# Changing a minibinder against a DinB family protein

The binder covered a patch of helix and neighbouring loops on a DinB family protein from Cytophagia, a surface mixing hydrophobic and charged side chains. All structures and outcomes here were computed rather than measured, so every statement about binding is a prediction.

Target sequence: MTLLQNTNLDILSQLKDLLIRISPKAYSTPLPLLHGSSVGQHVRHTLEFYQCLLEQGPLGFVDYDARRRDIRLENDPDFSFSAAQMVADALVQTNLSTSITLKTSFAENEPEEIQTSFARELVYMAEHAIHHFAIMKIALREQFPELTMPPNFGVAYSTVKYREGQQT

Starting binder, 71 residues: MNIFELSPEEFMEFLDNYDFEEAREYMELYLEYLRREGVYTDYEIDALRYIFERHIYAAARRRERRRRRRR

The two are predicted to dock like this:
């Protein structure tokens, strides 16, 4: 397996570790530092982005605005654990060289199409997930200090090295 | 009041007392203090900036909408 696949698998492992530890009540509680969102909503957002890439990417395209939404991902940490495992299993079988057309909309009347690849989107997935993990860690530390977090939660040093802001 | 003794949640509420420009100035002072104290990693400082900026922007939009309705 590539280092990039292993990086994203480690991120999913960190998420599964949180999901085992967090109670369903804490998971769905709106938090002030999250501007009224819950940890579950951040997990749902993260998982739905991974799912979107893995479901649409093999078809040659990805549109994160058209991703499936599933409310169970924000309310049920056991359901989200299973979803994270399924994402990890699918990730192992992905051809990272696959070309993908990214569909994105910055203006209401003209979607943009950008050539990318599974590898490039997995760099984005890792950065996107780590951003949300850092936010969740801060909010959980403040509101649920009794919840024991792994010290490395929300940290992926190898992800920083694969972030290539200068590729364009 | 010593803003540097406020928790992140308390500091977010403190920011509600200031307009967009002043709130951002206080935010940067607070985050620099936290960075120097070493309590938070660089990733966590970036996450706090995101949280506070989102809060400041939302408050500014609420104030602008209230002004327009009063006219």
């Amino acid at each position: 397996m590539t280092l990039l696949q292993n990086t994203n698998l480690d991120i999913l492992s960190q998420l599964k570790d949180l999901l085992i530890r967090i109670s369903p009540k804490a998971y769905s509680t709106p938090l002030p530092l999250l501007h009224g969102s819950s940890v579950g909503q951040h997990v749902r957002h993260t998982l739905e982005f991974y799912q979107c890439l893995l479901e649409q990417g093999p078809l040659g395209f990805v549109d994160y605005d058209a991703r499936r939404r599933d409310i169970r991902l924000e309310n049920d940490p056991d359901f989200s654990f299973s979803a994270a495992q399924m994402v990890a299993d699918a990730l192992v079988q992905t051809n990272l060289s696959t070309s993908i057309t990214l569909k994105t909309s910055f203006a209401e009347n003209e979607p943009e199409e950008i050539q990318t690849s599974f590898a490039r989107e997995l760099v984005y997935m890792a950065e996107h997930a780590i951003h949300h993990f850092a936010i969740m860690k801060i909010a959980l530390r403040e509101q649920f200090p009794e919840l024991t977090m792994p010290p490395n939660f929300g940290v992926a040093y190898s992800t920083v090295k694969y972030r290539e802001g200068q590729q364009t | 009041m010593n803003i540097f003794e406020l928790s992140p949640e308390e500091f977010m509420e403190f920011l509600d007392n200031y307009d967009f420009e002043e709130a951002r100035e206080y935010m940067e002072l607070y985050l620099e203090y936290l960075r120097r104290e070493g309590v938070y990693t660089d990733y966590e400082i970036d996450a706090l900036r995101y949280i506070f900026e989102r809060h400041i922007y939302a408050a500014a939009r609420r104030r602008e909408r209230r002004r327009r309705r009063r006219r």

The binder's first helix lay against target P32, L33 and E142, while its third met the helical stretch from target I130 to R141. Each round altered the best design so far, called the incumbent. All changes were to the binder.

## Round 1: I51K

Binder I51, in the third helix, packed against target L33 and I135. Lysine in its place was predicted to be harmful. The variant had no reliable placement on the target, plausibly because a charge suited these hydrophobic neighbours poorly.

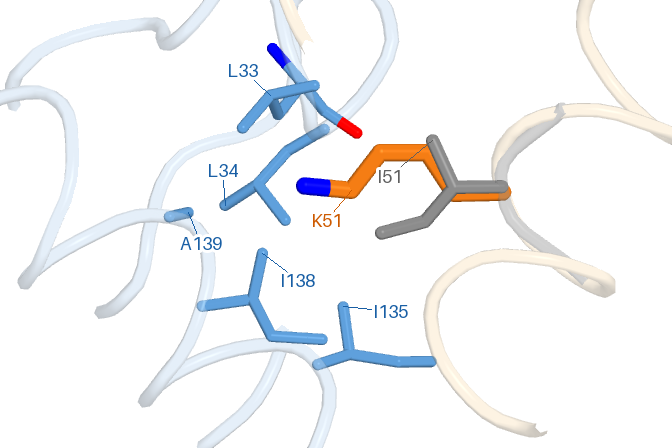
I51K laid onto the earlier pose near target L33, I135 and I138, with the old side chain gray, the new one orange and target residues blue. Here and below, any dashes link polar atoms that lie close in one sampled model; a bond that most other predictions lack is treated as absent in the text.

## Round 2: E44P

Binder E44, in the same helix, formed salt bridges with target K137 and R141 and touched I138. E44P scored below the incumbent, and its binding mode was uncertain. Proline removed the negative charge and may also have disturbed the helix.

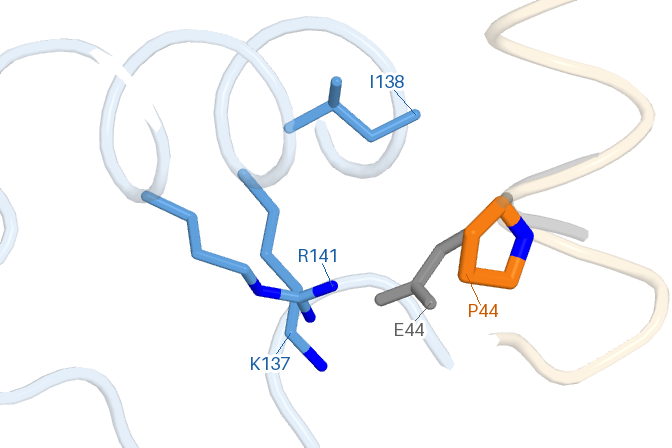
E44P laid onto the earlier pose, with target K137, I138 and R141.

## Round 3: P8I+E9N+E44K

In the first helix, binder P8 touched target L33 and E142, and E9 touched P32 and L33; E44 supplied the salt bridges. The combination was predicted to be harmful, and no dependable complex emerged. Lysine facing target K137 and R141 could have been repelled, though its effect was not isolated.

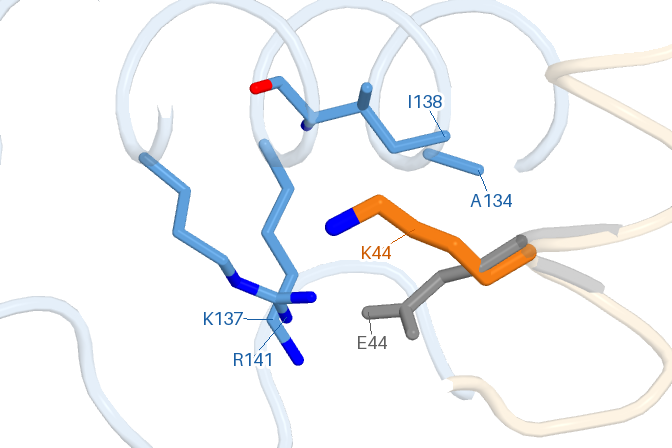
E44K superimposed on the earlier pose, beside target K137, I138 and R141.

## Round 4: Y50H

Binder Y50, in the third helix, rested on target H131 and I135. With histidine there, the design scored below the incumbent and could not be placed with confidence. The smaller, more polar ring perhaps covered this patch less well.

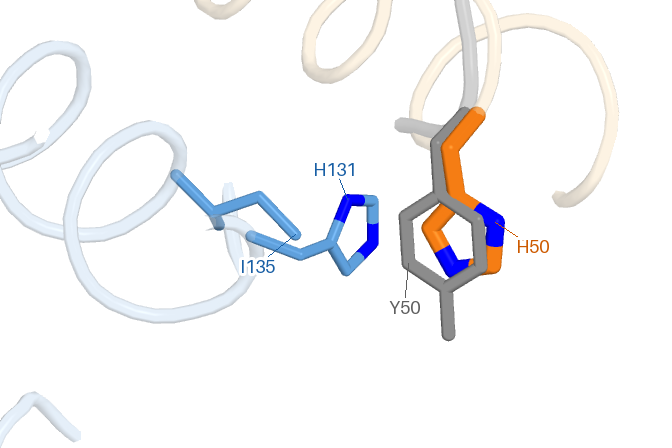
Y50H with target H131 and I135.

## Round 5: Y43R+Y50H

This round replaced both binder Y43, which packed on target I130 early in the third helix, and Y50, over H131 and I135. The pair was predicted to be harmful, leaving the docking unresolved. Since Y50H alone had already lowered the score, little could be inferred about arginine.

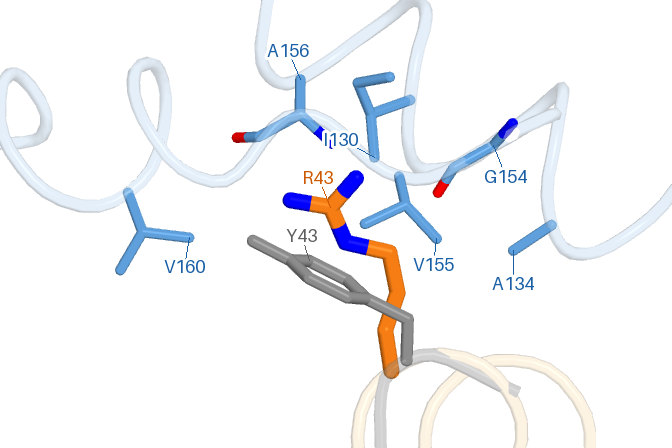
Y43R laid onto the earlier pose, near target I130, A134 and V155.

## Round 6: E9D+E44D+Y50R

Binder E9, beside target P32 and L33, and E44, paired with K137 and R141, were shortened, while Y50 over H131 and I135 became arginine. The variant scored below the incumbent and had no trustworthy pose. Shorter reach or the lost aromatic ring could have been responsible.

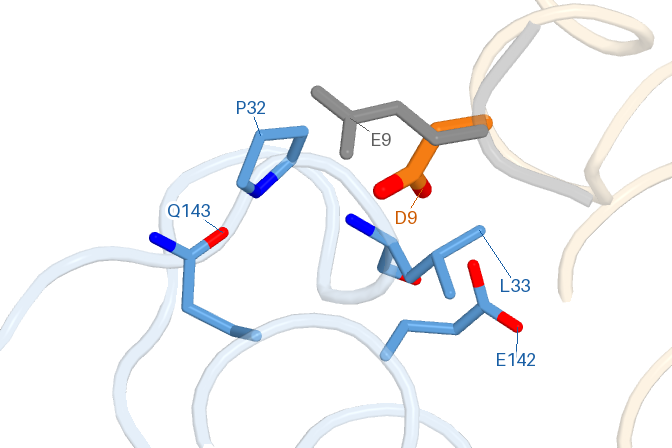
E9D overlaid on the earlier pose, with target P32, L33 and E142.

## Round 7: E9L

Binder E9 held a charged side chain against target P32 and L33. Leucine was predicted to be very helpful, and E9L became the incumbent. L9 packed on target L33, while binder P8 lost its packing there. A hydrocarbon side chain probably suited L33 better, and removing a negative charge near target E142 may also have helped.

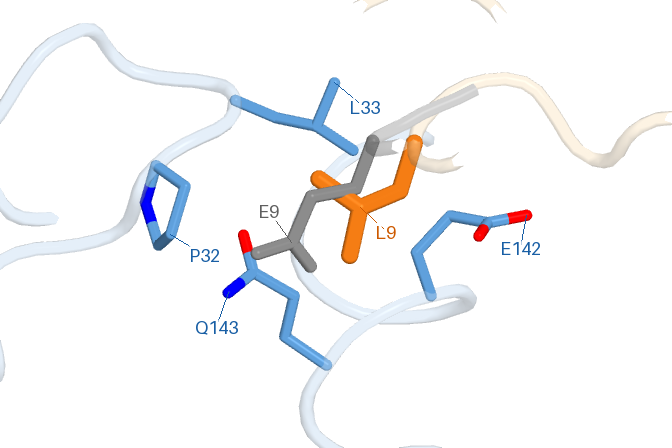
E9L with target P32, L33 and E142.

## Round 8: Y43F+E44L+Y50N

In the new incumbent, binder Y43 touched target I130, E44 paired with K137, and Y50 covered H131 and I135. Replacing all three gave a design that scored far below it, with no credible bound arrangement. Losing both the acid at 44 and the ring at 50 was a likely cause.

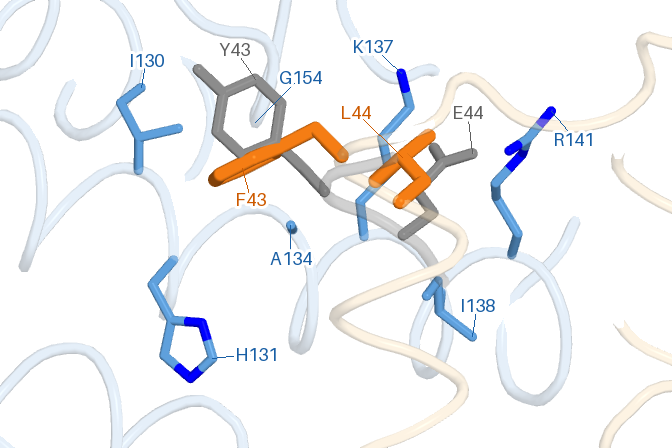
Y43F and E44L with target I130, K137, I138 and R141.

## Round 9: Y43E+R54I

Binder Y43 lay on target I130, and R54, farther along the third helix, lay on H35. The pair was predicted to be harmless but brought no gain, so the incumbent stayed. E43 only grazed target I130, A134, G154 to A156 and T159. I54 still packed on H35, and binder M12 lost contact with target P32. Neither original side chain appeared indispensable.

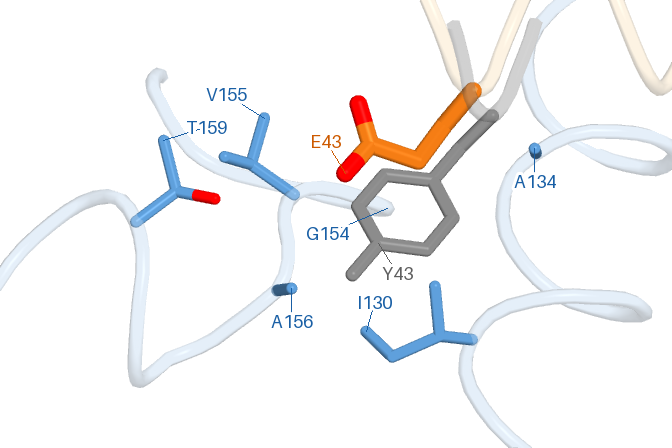
Y43E with target I130, V155, A156 and T159.

## Round 10: A47L

Binder A47, in the third helix, sat against target A134 and I135. Enlarging it to leucine was predicted to be very harmful. L47 kept both neighbours and reached I138, while binder L9 gained target P32. However, binder Y50 lost H131 and I135, and Y43 left I130 to touch A134 and hydrogen-bond with H131. The extra bulk seemed to have wedged the helix out of position, so new contacts came at the cost of established ones.

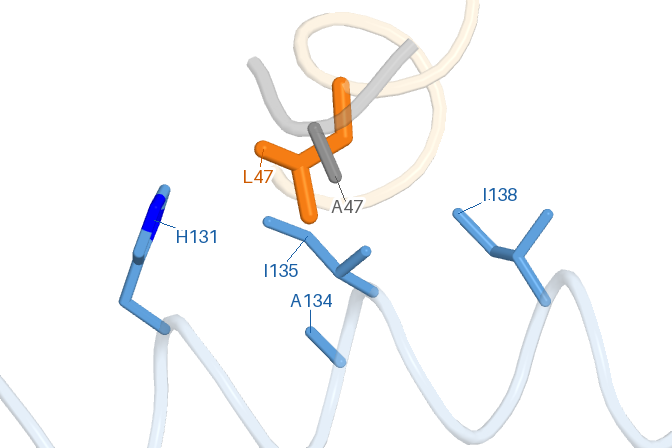
A47L with target A134, I135 and I138.

## Round 11: M1V+D42P+Y43E

Binder M1, at the chain's start, and D42, at the beginning of the third helix, had no steady target contacts; Y43 packed on target I130. This variant scored above the incumbent and replaced it.

E43 packed against target I130, V155, A156 and T159, and hydrogen-bonded to T159 and the A156 backbone. P42 brushed T159 and R163, while V1 made no lasting contact. Proline often suits the first turn of a helix and may have positioned the glutamate, which had formed no such bonds in round 9. The changes came together, however, so none could be credited alone.

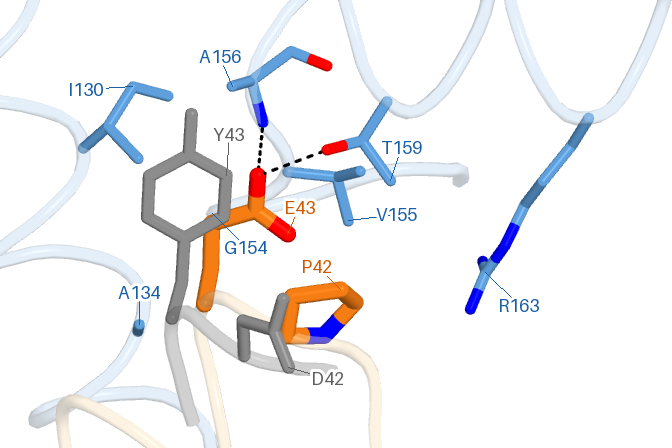
Y43E and D42P with target I130, V155, A156, T159 and R163.

## Round 12: L9N+A47P+R54H

Binder L9 now touched target L33 and E142, A47 touched A134 and I135, and R54 touched H35. The triple change scored far below the incumbent.

N9 packed only on P32, P47 traded I135 for I138, and H54 hydrogen-bonded to H35. Binder P8 gained target L33, and binder V39 and Y40 reached R141, but E43 lost V155 and A156. Removing the leucine and putting proline within a helix were both plausible causes.

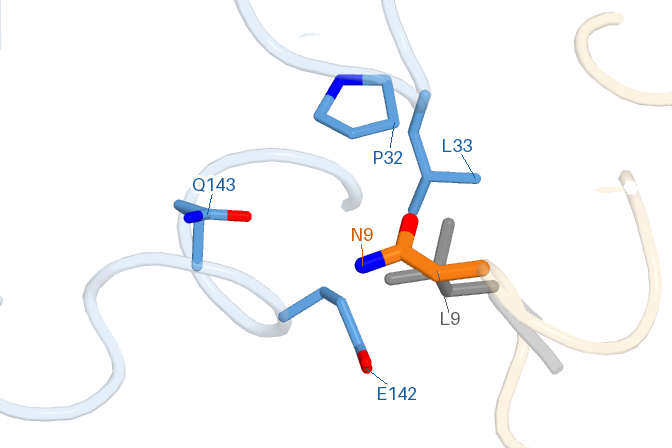
L9N with target P32, L33 and E142.

## Round 13: E44L+Y50R

Binder E44 formed salt bridges to target K137 and R141, and Y50 packed on H131 and I135. Changing both was predicted to be very harmful, and the binder's position became uncertain. Leucine could not pair with the positive charges, and arginine probably replaced the ring poorly, but their separate costs were unknown.

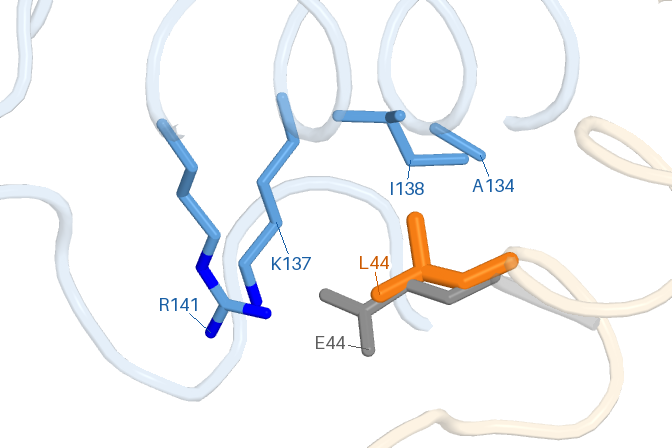
E44L with target K137, I138 and R141.

## Round 14: F11M

Binder F11, in the first helix, made no persistent contact with the target. Methionine was predicted to be harmless, scoring about level with the incumbent, which was retained. M11 also stayed off the interface, consistent with the lack of effect.

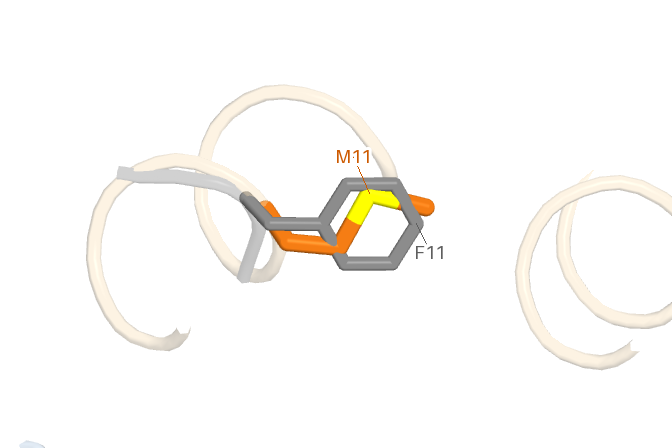
F11M, with no target residue close enough to be drawn.

## Round 15: R54N

Binder R54 leaned on target H35. R54N scored about the same as the incumbent and was not carried forward. Asparagine only skimmed H35, suggesting that this contact contributed little.

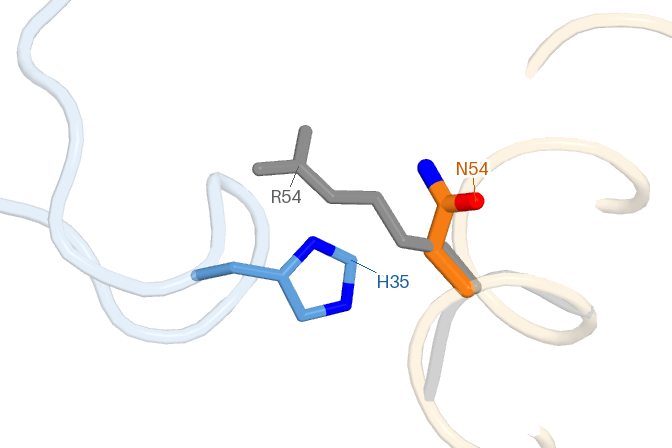
R54N with target H35.

## Round 16: S7T+P8H

Binder S7, just before the first helix, lightly touched target E142, and P8 lightly touched L33 and E142. The pair was predicted to be helpful and became the incumbent.

T7 hydrogen-bonded to E142, H8 packed on L33, and the backbones of both H8 and L9 hydrogen-bonded to E142. A helix's first turn exposes backbone NH groups that suit a carboxylate, and proline lacks that NH. Replacing it may have let E142 cap the helix, although neither change was tested alone.

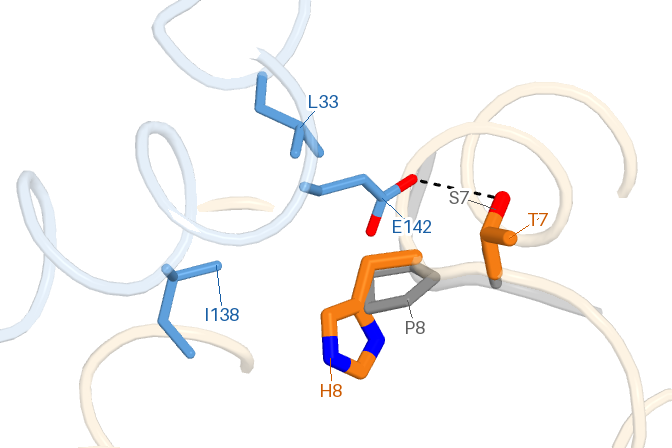
P8H and S7T with target L33, I138 and E142.

## Round 17: Y50H

Binder Y50 still covered target H131 and I135. In this background, Y50H scored below the incumbent. Histidine kept both contacts, but binder I51 lost its packing on target H35. Together with round 4, this suggested that the larger tyrosine ring seated the helix better.

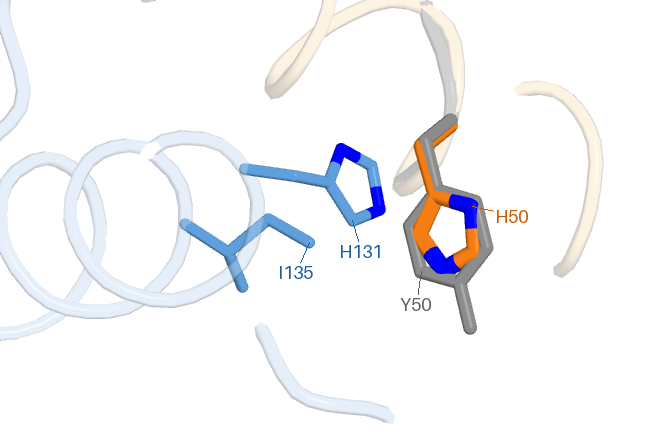
Y50H with target H131 and I135.

## Round 18: R54I

Binder R54 remained against target H35. Isoleucine was predicted to be harmless without improving the design, and the incumbent stood. I54 packed on H35 while binder I51 lost that contact, again suggesting a tolerant position.

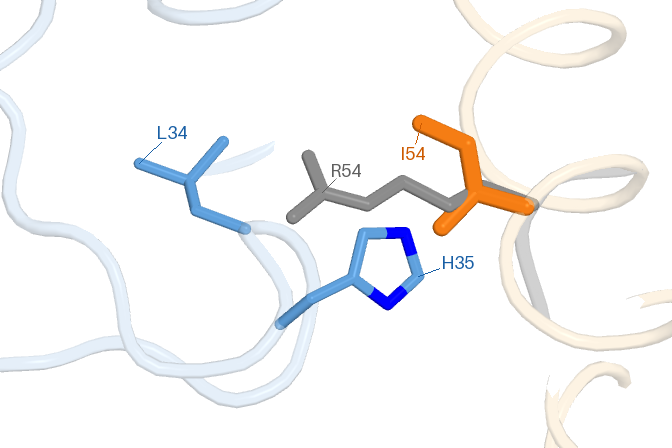
R54I with target L34 and H35.

## The final design

The best design came from round 16 and carried M1V+S7T+P8H+E9L+D42P+Y43E. It scored far above the start, and its interface was predicted with confidence.

Final binder: VNIFELTHLEFMEFLDNYDFEEAREYMELYLEYLRREGVYTPEEIDALRYIFERHIYAAARRRERRRRRRR

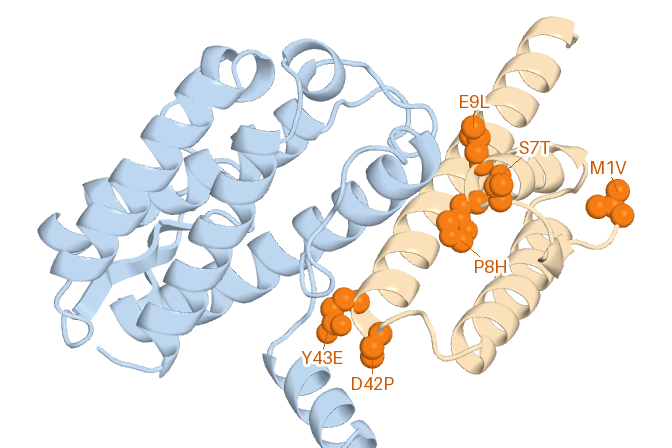
The whole final complex, with the target pale blue, the binder pale orange and side chains that differ from the start as orange spheres.

## What this target wants from a binder

The predictions favored hydrophobic cover for target L33, supplied by binder L9 alongside M12 and I51. Nearby, they favored a helix start that offered hydrogen bonds to target E142, as T7, H8 and L9 did.

Along the third helix, the models preferred glutamate at binder 44 facing target K137 and R141, a small alanine at 47 against A134 and I135, and tyrosine at 50 over H131 and I135. Binder L48 and I51 packed on target I138, though L48 was never varied. E43, in a design that also carried P42, anchored the helix to target A156 and T159. Binder positions 11 and 54 tolerated the single changes tried.

The predictions argued against bulk at binder 47, lysine at 51, replacing the tyrosine at 50 and losing the glutamate at 44. Proline appeared acceptable at the very start of the third helix, but designs with it at 44 or 47 scored below the incumbent.